Changes to an antibody Fv modelled against DddL

The starting design is an antibody Fv that sits across loops and helices of DddL, a putative dimethylsulfoniopropionate lyase from Cereibacter sphaeroides. All structures and outcomes here are computed predictions, plausible but untested by experiment.

Target: MHSLSERVEQLRLNDCPDWLYLLHEFDALYRQGSDGGSRPIRTHRKRVRDSLALIVEANPAVNDRPPEVKPVTAHLGRALDLGERGAVQGMSRALARVAGRLTWEYGYEKVPKALARKYAYCEILGPRGPICAERLILGFVLFAPSTTYPQHSHKDIEESYISVAGAWSENDAAVHAPGSLILNRPGLEHRITTGDLSPCLLAYAWTGSEERLNQPGMKLSSPRKARIEKGI

Starting design: VH: EVQLVQSGAEVKKPGESLKISCKASGYSFTSYWINWVRQMPGKGLEWMGRIHPDDSDTNYAGKFKDQVTISADKSISTAYLQWSSLKASDTAMYYCAKLWDSFSHFDSWGQGTLVTVSS VL: DIQMTQSPSSLSASVGDRVTITCRASQDIWYYLNWYQQKPGKAPKLLIYTADKLETGVPSRFSGSGSGTDFTFTISSLQPEDIATYYCQQYDNRPWTFGQGTKVEIK

Here is the predicted structure of the unmutated complex.
Amino acid sequence: MHSLSERVEQLRLNDCPDWLYLLHEFDALYRQGSDGGSRPIRTHRKRVRDSLALIVEANPAVNDRPPEVKPVTAHLGRALDLGERGAVQGMSRALARVAGRLTWEYGYEKVPKALARKYAYCEILGPRGPICAERLILGFVLFAPSTTYPQHSHKDIEESYISVAGAWSENDAAVHAPGSLILNRPGLEHRITTGDLSPCLLAYAWTGSEERLNQPGMKLSSPRKARIEKGI
Amino acid sequence: EVQLVQSGAEVKKPGESLKISCKASGYSFTSYWINWVRQMPGKGLEWMGRIHPDDSDTNYAGKFKDQVTISADKSISTAYLQWSSLKASDTAMYYCAKLWDSFSHFDSWGQGTLVTVSS
Amino acid sequence: DIQMTQSPSSLSASVGDRVTITCRASQDIWYYLNWYQQKPGKAPKLLIYTADKLETGVPSRFSGSGSGTDFTFTISSLQPEDIATYYCQQYDNRPWTFGQGTKVEIK
């Protein structure tokens, strides 16, 4: 607890080498495969990287968040071990260095009880911090084994997920390559299904305007809003 | 091929009502915002507002709030811009437009609807 | 509302000349700025997005630069088909706003 009688220097990103290293690994993750894929995917990857470069250059504030765990976080250690053996091992190492400082959450809305034991996400960079930004949100989502998580496109943001560790599939097909990206564009439907034997760790990015990313109630695809069986 | 086809030119008197249309094809109509942009004669472009056809979520620029109504009929992939009582100052070209993605730029535009209001 | 101030309001130049148009935002809009071209009687057409990214199919003589509040649009060698009005547009915060436009003519 900081006393108001003492001048408190604002902690900044350049003072936080573990956070800075993690952001370097986010840049690397979004650079991977940047010359392939569809035009929307290439444009999104570039947008995330350009946005991140600008944010890092500005040396943003870093504000502490209370560490928080969720039932799924019991799987984090194994997910990081799996990621270290894969093609994106740098990300797993960087995340491991800050793992005890992460704030795992469900977002702003109530989560169905069935899913509360099977997933959570943490924000690394964004309006809620710890690394402060207004026009980009970066973080991680952790899934338990045997999880089905339907996604639904957002009206005002673009959302992507990139595999860091573990087996998962898009729309019931296996996707095994590290750096594989799901982009939630309008009109596209995605369903993430994790394998039966291991947890799955995904990096995520949200791009959008300051207005939209700062609104209360914004979240990753909600189980209640992402029901695939609803009309097209 | 994405297409936005607008209704034809209108000549009206002050006080009359008007509803102009923008029919979309070649993409998932309910998945993207439809925007309306005004261009007064010899003037620049002004964003008026938008609607998301899936749930009719609607936003207006302040100067157009309560001056026009934006609506959509998703069963026929059509968005509308509507006046209950036209003014001479409503004389303008009106465009509908679709965003490339959820927030960034207008990648498809209708051909425009010229509305002329004169007494 | 974010006001976009474009200058000049009009210009005349010769074929082959370098043309520069500026756009100033009333507050920091980061890179959230687009440039559109509008020829007489036509709908606007996107040329540049995200301040400096050239849209597919747009000739390389068109370019954009800047960030924050000050932006520049350049035609490196003016061609006869470039007669049009050019608009900047911010998308950082609603309402989305356009500059007043710059009319480009050939001498």

Numbering is sequential along each chain. Binder residues are marked VH or VL, and unmarked residues belong to the target. VH surrounds the loop bearing K155 and D156, touches P186, and reaches R47 on a helix. VL lies along the helical surface from R39 to I55 and also meets R135 and E211.

1. With VH D55E, would the binder hold the target more firmly? VH D55, in CDR-H2, forms a salt bridge with K155. Result: No, it is predicted to hold about as firmly, so the starting design remains the current lead. The longer glutamate reaches both K155 and K219, but VH W33 loses contact with D156. Gains and losses may cancel.

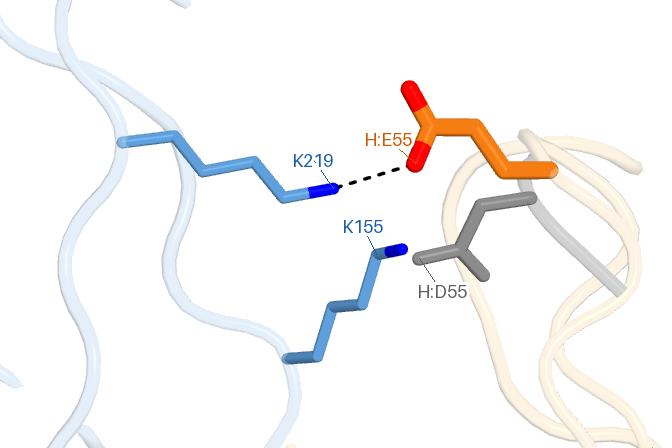
VH D55E beside K155 and K219, with the old side chain gray, the new one orange and target residues blue. In every panel, a dashed line is a polar contact in that particular model; the text follows the consensus of the predictions, so the two can differ.

2. Would VH D101S strengthen the grip? VH D101, in CDR-H3, pairs with R47 while lying near the similarly charged E158. Result: No, the modelled grip is far weaker, and the change is dropped. The mutant has no reliable pose. Losing the charge that pairs with R47 probably costs more than any relief near E158.

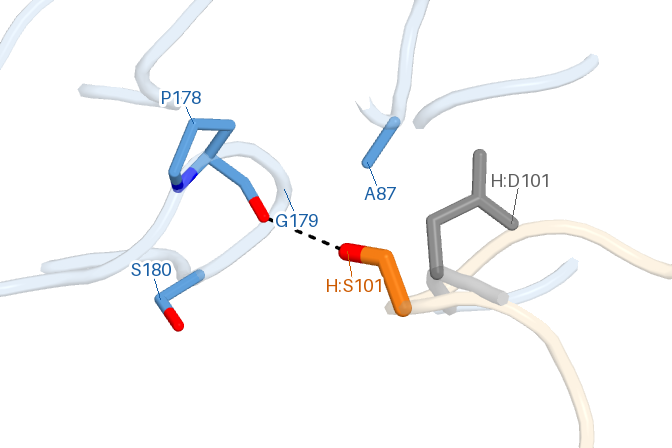
VH D101S, with the old binder overlaid on the new pose, near A87, P178, G179 and S180.

3. Does VH D101A make a better or a worse binder? It replaces the same partner of R47 with a small nonpolar residue. Result: A far worse binder is predicted, and the aspartate stays. Again the pose is uncertain. Since serine and alanine fare alike, the acidic group seems to be what matters.

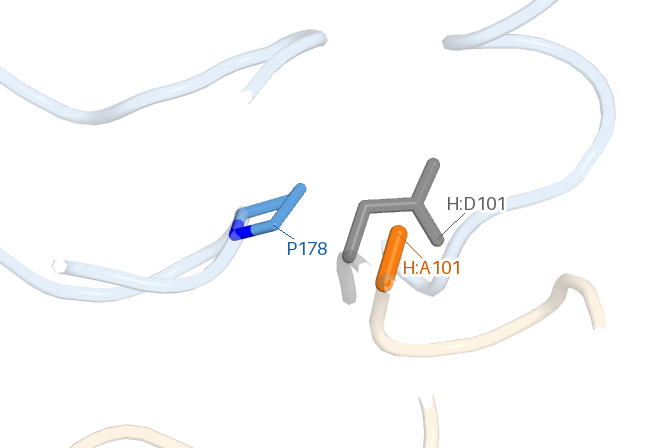
VH D101A, with the old binder overlaid on the new pose, near P178.

4. If the binder carried VH H52T, would it hold on more firmly? VH H52, in CDR-H2, rests against K155. Result: No, far less firmly by prediction, so the current lead stands. No dependable pose shows why, but the short, branched threonine may be unable to reach the lysine.

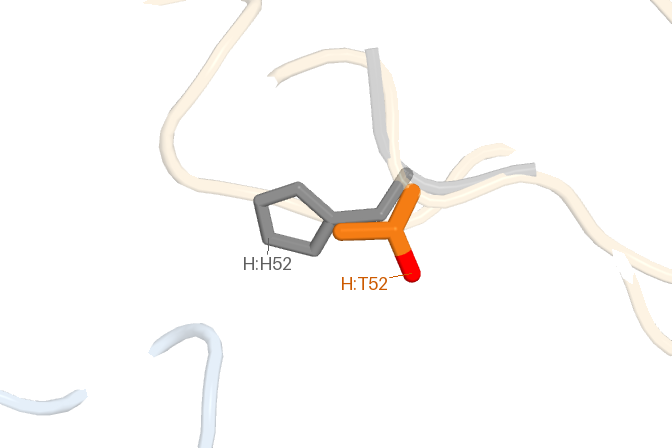
VH H52T, with the old binder overlaid on the new pose and no target residue close enough to draw.

5. Would VH H52W/VL Y91Q tighten binding? VH H52 lies against K155, while VL Y91, in CDR-L3, only grazes S209. Result: No, computed binding is much weaker, and neither change is kept. The mutant cannot be placed with confidence. Tryptophan may crowd the loop, or the lost tyrosine may have supported the binder's own shape; the two effects cannot be separated.

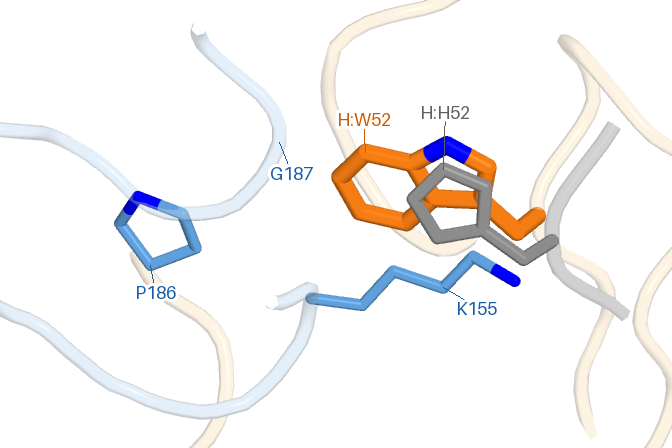
VH H52W near K155, P186 and G187.

6. Is the binder better or worse with VH H52Y/VL K53N? VH H52 touches K155, and VL K53, in CDR-L2, presses its positive charge close to K46. Result: Better, as modelled, and this mutant becomes the current lead. Tyrosine keeps the K155 contact and asparagine the K46 contact, while VL D52 gains a salt bridge to K46. Relief of repulsion is a plausible reason, though neither change is tested alone.

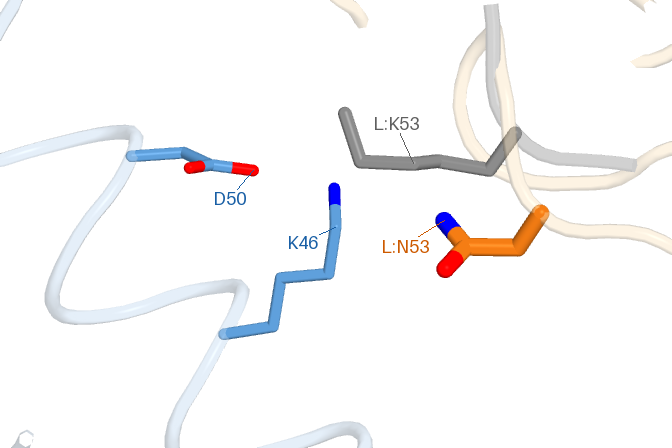
VL K53N beside target residues K46 and D50.

7. Would the hold be firmer with VH Y32D? VH Y32, in CDR-H1, leans on P186. Result: No, the predicted hold is less firm, and the tyrosine stays. Aspartate finds no lasting partner, and VH W33 and VH S102 lose hydrogen bonds to the backbone of K155 and I157, despite new contacts elsewhere. A ring against the proline probably helps seat the neighbouring loops.

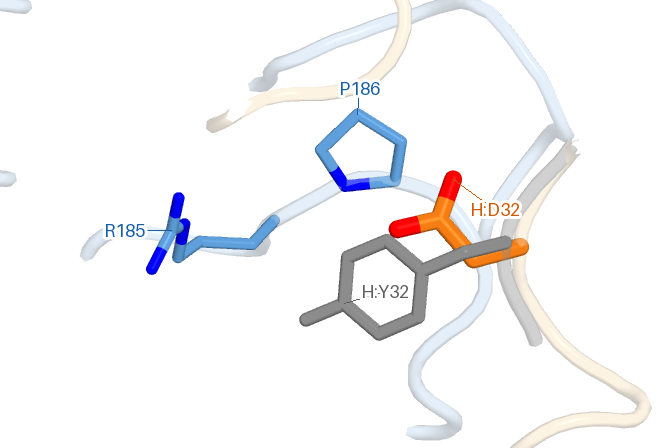
VH Y32D near R185 and P186.

8. Does VH F103M strengthen the grip? In the current lead, VH F103 of CDR-H3 nestles among R47, D156, E158, T207 and G208. Result: No, it weakens the computed grip and is set aside. Methionine retains only T207 and G208, and VH S104 and VL Y31 lose hydrogen bonds with R47. A flexible chain seems to fill this space less well than a ring.

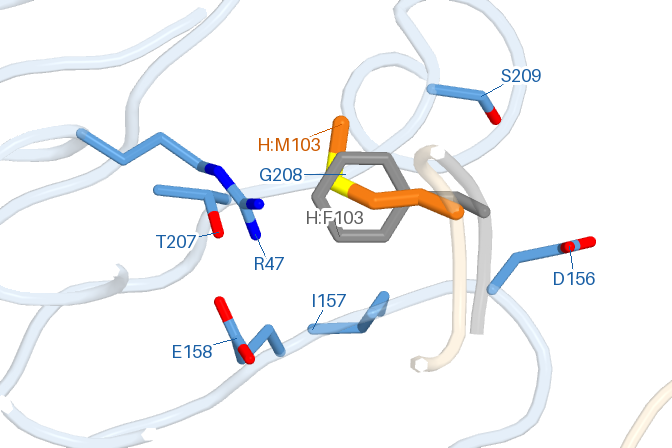
VH F103M among R47, D156, I157, E158, T207, G208 and S209.

9. Does VH F103Y give a better or a worse binder? It adds a hydroxyl to that same ring between R47, D156, E158, T207 and G208. Result: A better binder is predicted, and it becomes the current lead. Tyrosine contacts D156, I157, T207 and G208, giving up R47 and E158, and hydrogen-bonds to T207. Keeping the ring while adding a polar anchor likely explains the gain.

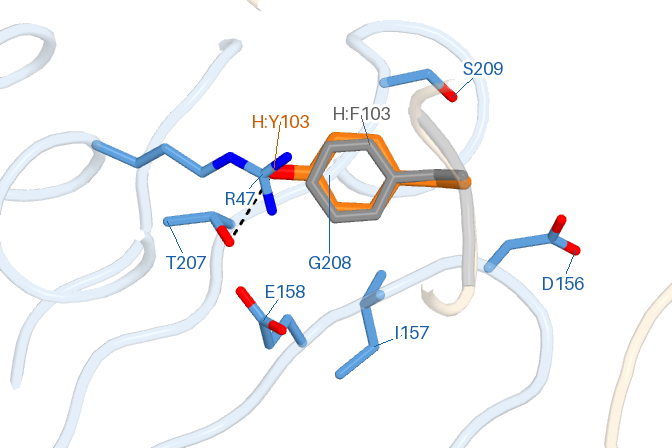
VH F103Y among R47, D156, I157, E158, T207, G208 and S209.

10. With VL N93L, would the binder hold more firmly? VL N93, in CDR-L3, just brushes E210 and E211. Result: No, the modelled hold is about the same, and the change is not kept. Leucine makes no consistent contact, perhaps because this acidic edge offers little to a hydrophobic side chain.

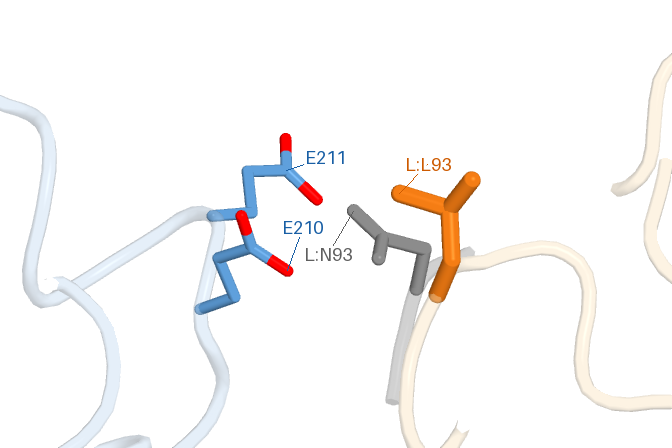
VL N93L near E210 and E211.

11. Would VL T50D strengthen binding? VL T50, in CDR-L2, makes only glancing contact with R47. Result: Yes, predicted binding is stronger, and this mutant becomes the current lead. The aspartate forms a salt bridge with R47, joining VH D101. Arginine's broad charged group can engage several partners, which probably makes another acid useful here.

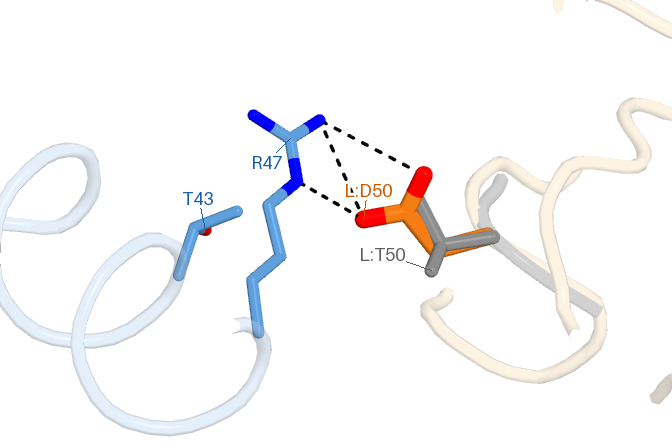
VL T50D beside T43 and R47.

12. Is the binder better or worse for VH Y52Q? VH Y52 lies along K155. Result: Neither; it is computed to be comparable, and the tyrosine stays. Glutamine also rests on K155. Given the threonine result, sufficient reach may matter more here than an aromatic ring.

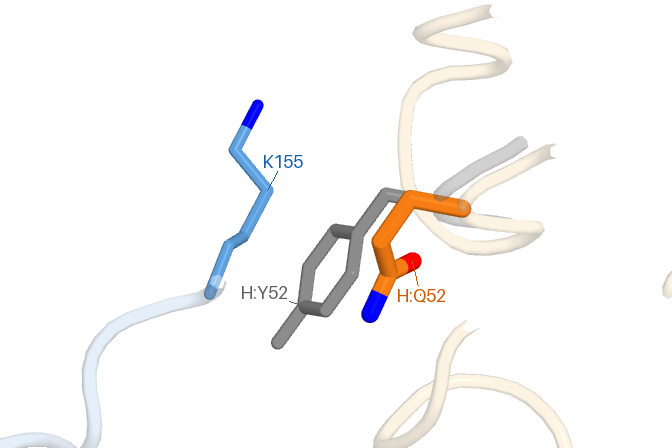
VH Y52Q beside K155.

13. Would VL D92M/N93H give a firmer hold? In CDR-L3, VL D92 pairs with R135 but sits near the acidic E210, and VL N93 skims E210 and E211. Result: No, the expected hold is much as before, so the current lead is unchanged. Methionine lies against R135 and hydrogen-bonds to it through the backbone, and histidine also bonds to it. These contacts may compensate for the lost salt bridge.

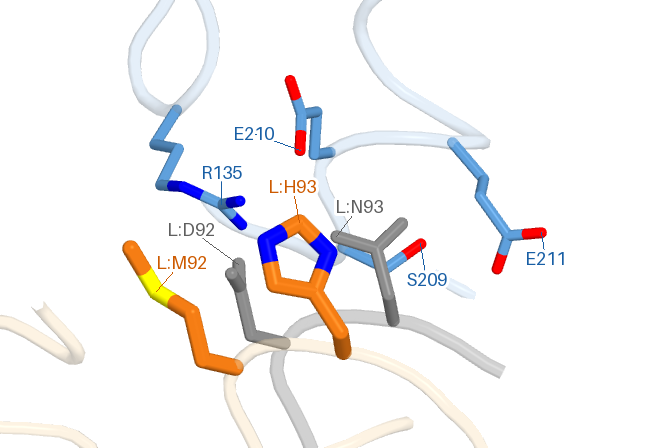
VL D92M/N93H near R135, S209, E210 and E211.

14. Does VL N53E tighten the grip? VL N53 rests against K46. Result: No, predicted binding stays roughly level, and the asparagine is retained. Glutamate adds a salt bridge to K46, which may be worth little because VL D52 already pairs with that lysine.

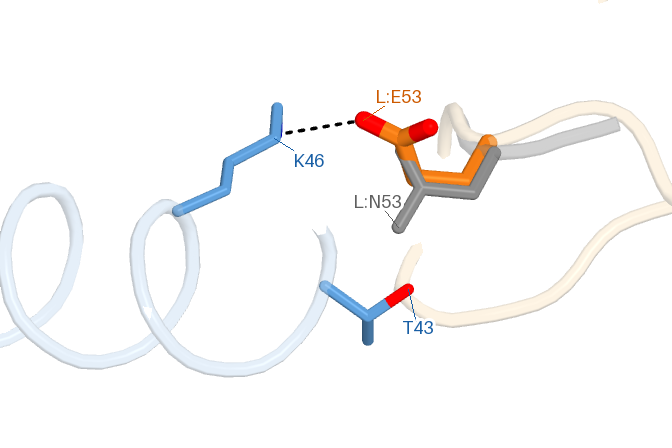
VL N53E beside T43 and K46.

The best design overall is mutant 11, which carries VH H52Y/F103Y and VL T50D/K53N. It is predicted to bind far better than the starting design, with a confidently modelled interface.

Final design: VH: EVQLVQSGAEVKKPGESLKISCKASGYSFTSYWINWVRQMPGKGLEWMGRIYPDDSDTNYAGKFKDQVTISADKSISTAYLQWSSLKASDTAMYYCAKLWDSYSHFDSWGQGTLVTVSS VL: DIQMTQSPSSLSASVGDRVTITCRASQDIWYYLNWYQQKPGKAPKLLIYDADNLETGVPSRFSGSGSGTDFTFTISSLQPEDIATYYCQQYDNRPWTFGQGTKVEIK

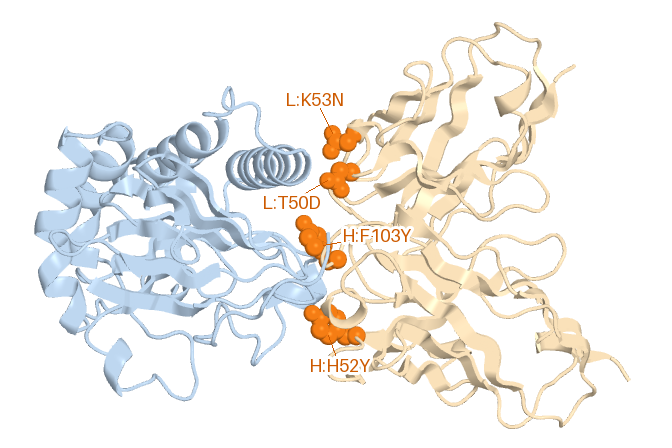
The whole final complex, with the target pale blue, the binder pale orange and side chains that differ from the start as orange spheres.

What does this target want from a binder? The predictions favor acids facing its basic residues, above all VH D101 and VL D50 at R47, with VH D55 and VH D57 at K155 and VL D52 at K46. Beside K46, a neutral or an acidic residue at VL 53 serves about equally well. They also favor a tyrosine at VH 103 that bonds to T207, a ring at VH 32 against P186, and a side chain at VH 52 long enough to lie along K155, such as tyrosine or glutamine.

The predictions argue against small neutral residues at VH 101, threonine at VH 52, aspartate at VH 32 and methionine at VH 103. The pair VH H52W/VL Y91Q is also best avoided, as, more tentatively, is a positive charge facing K46. The changes tried at VL 92 and VL 93 make little predicted difference, and an extra salt bridge does not by itself ensure a gain.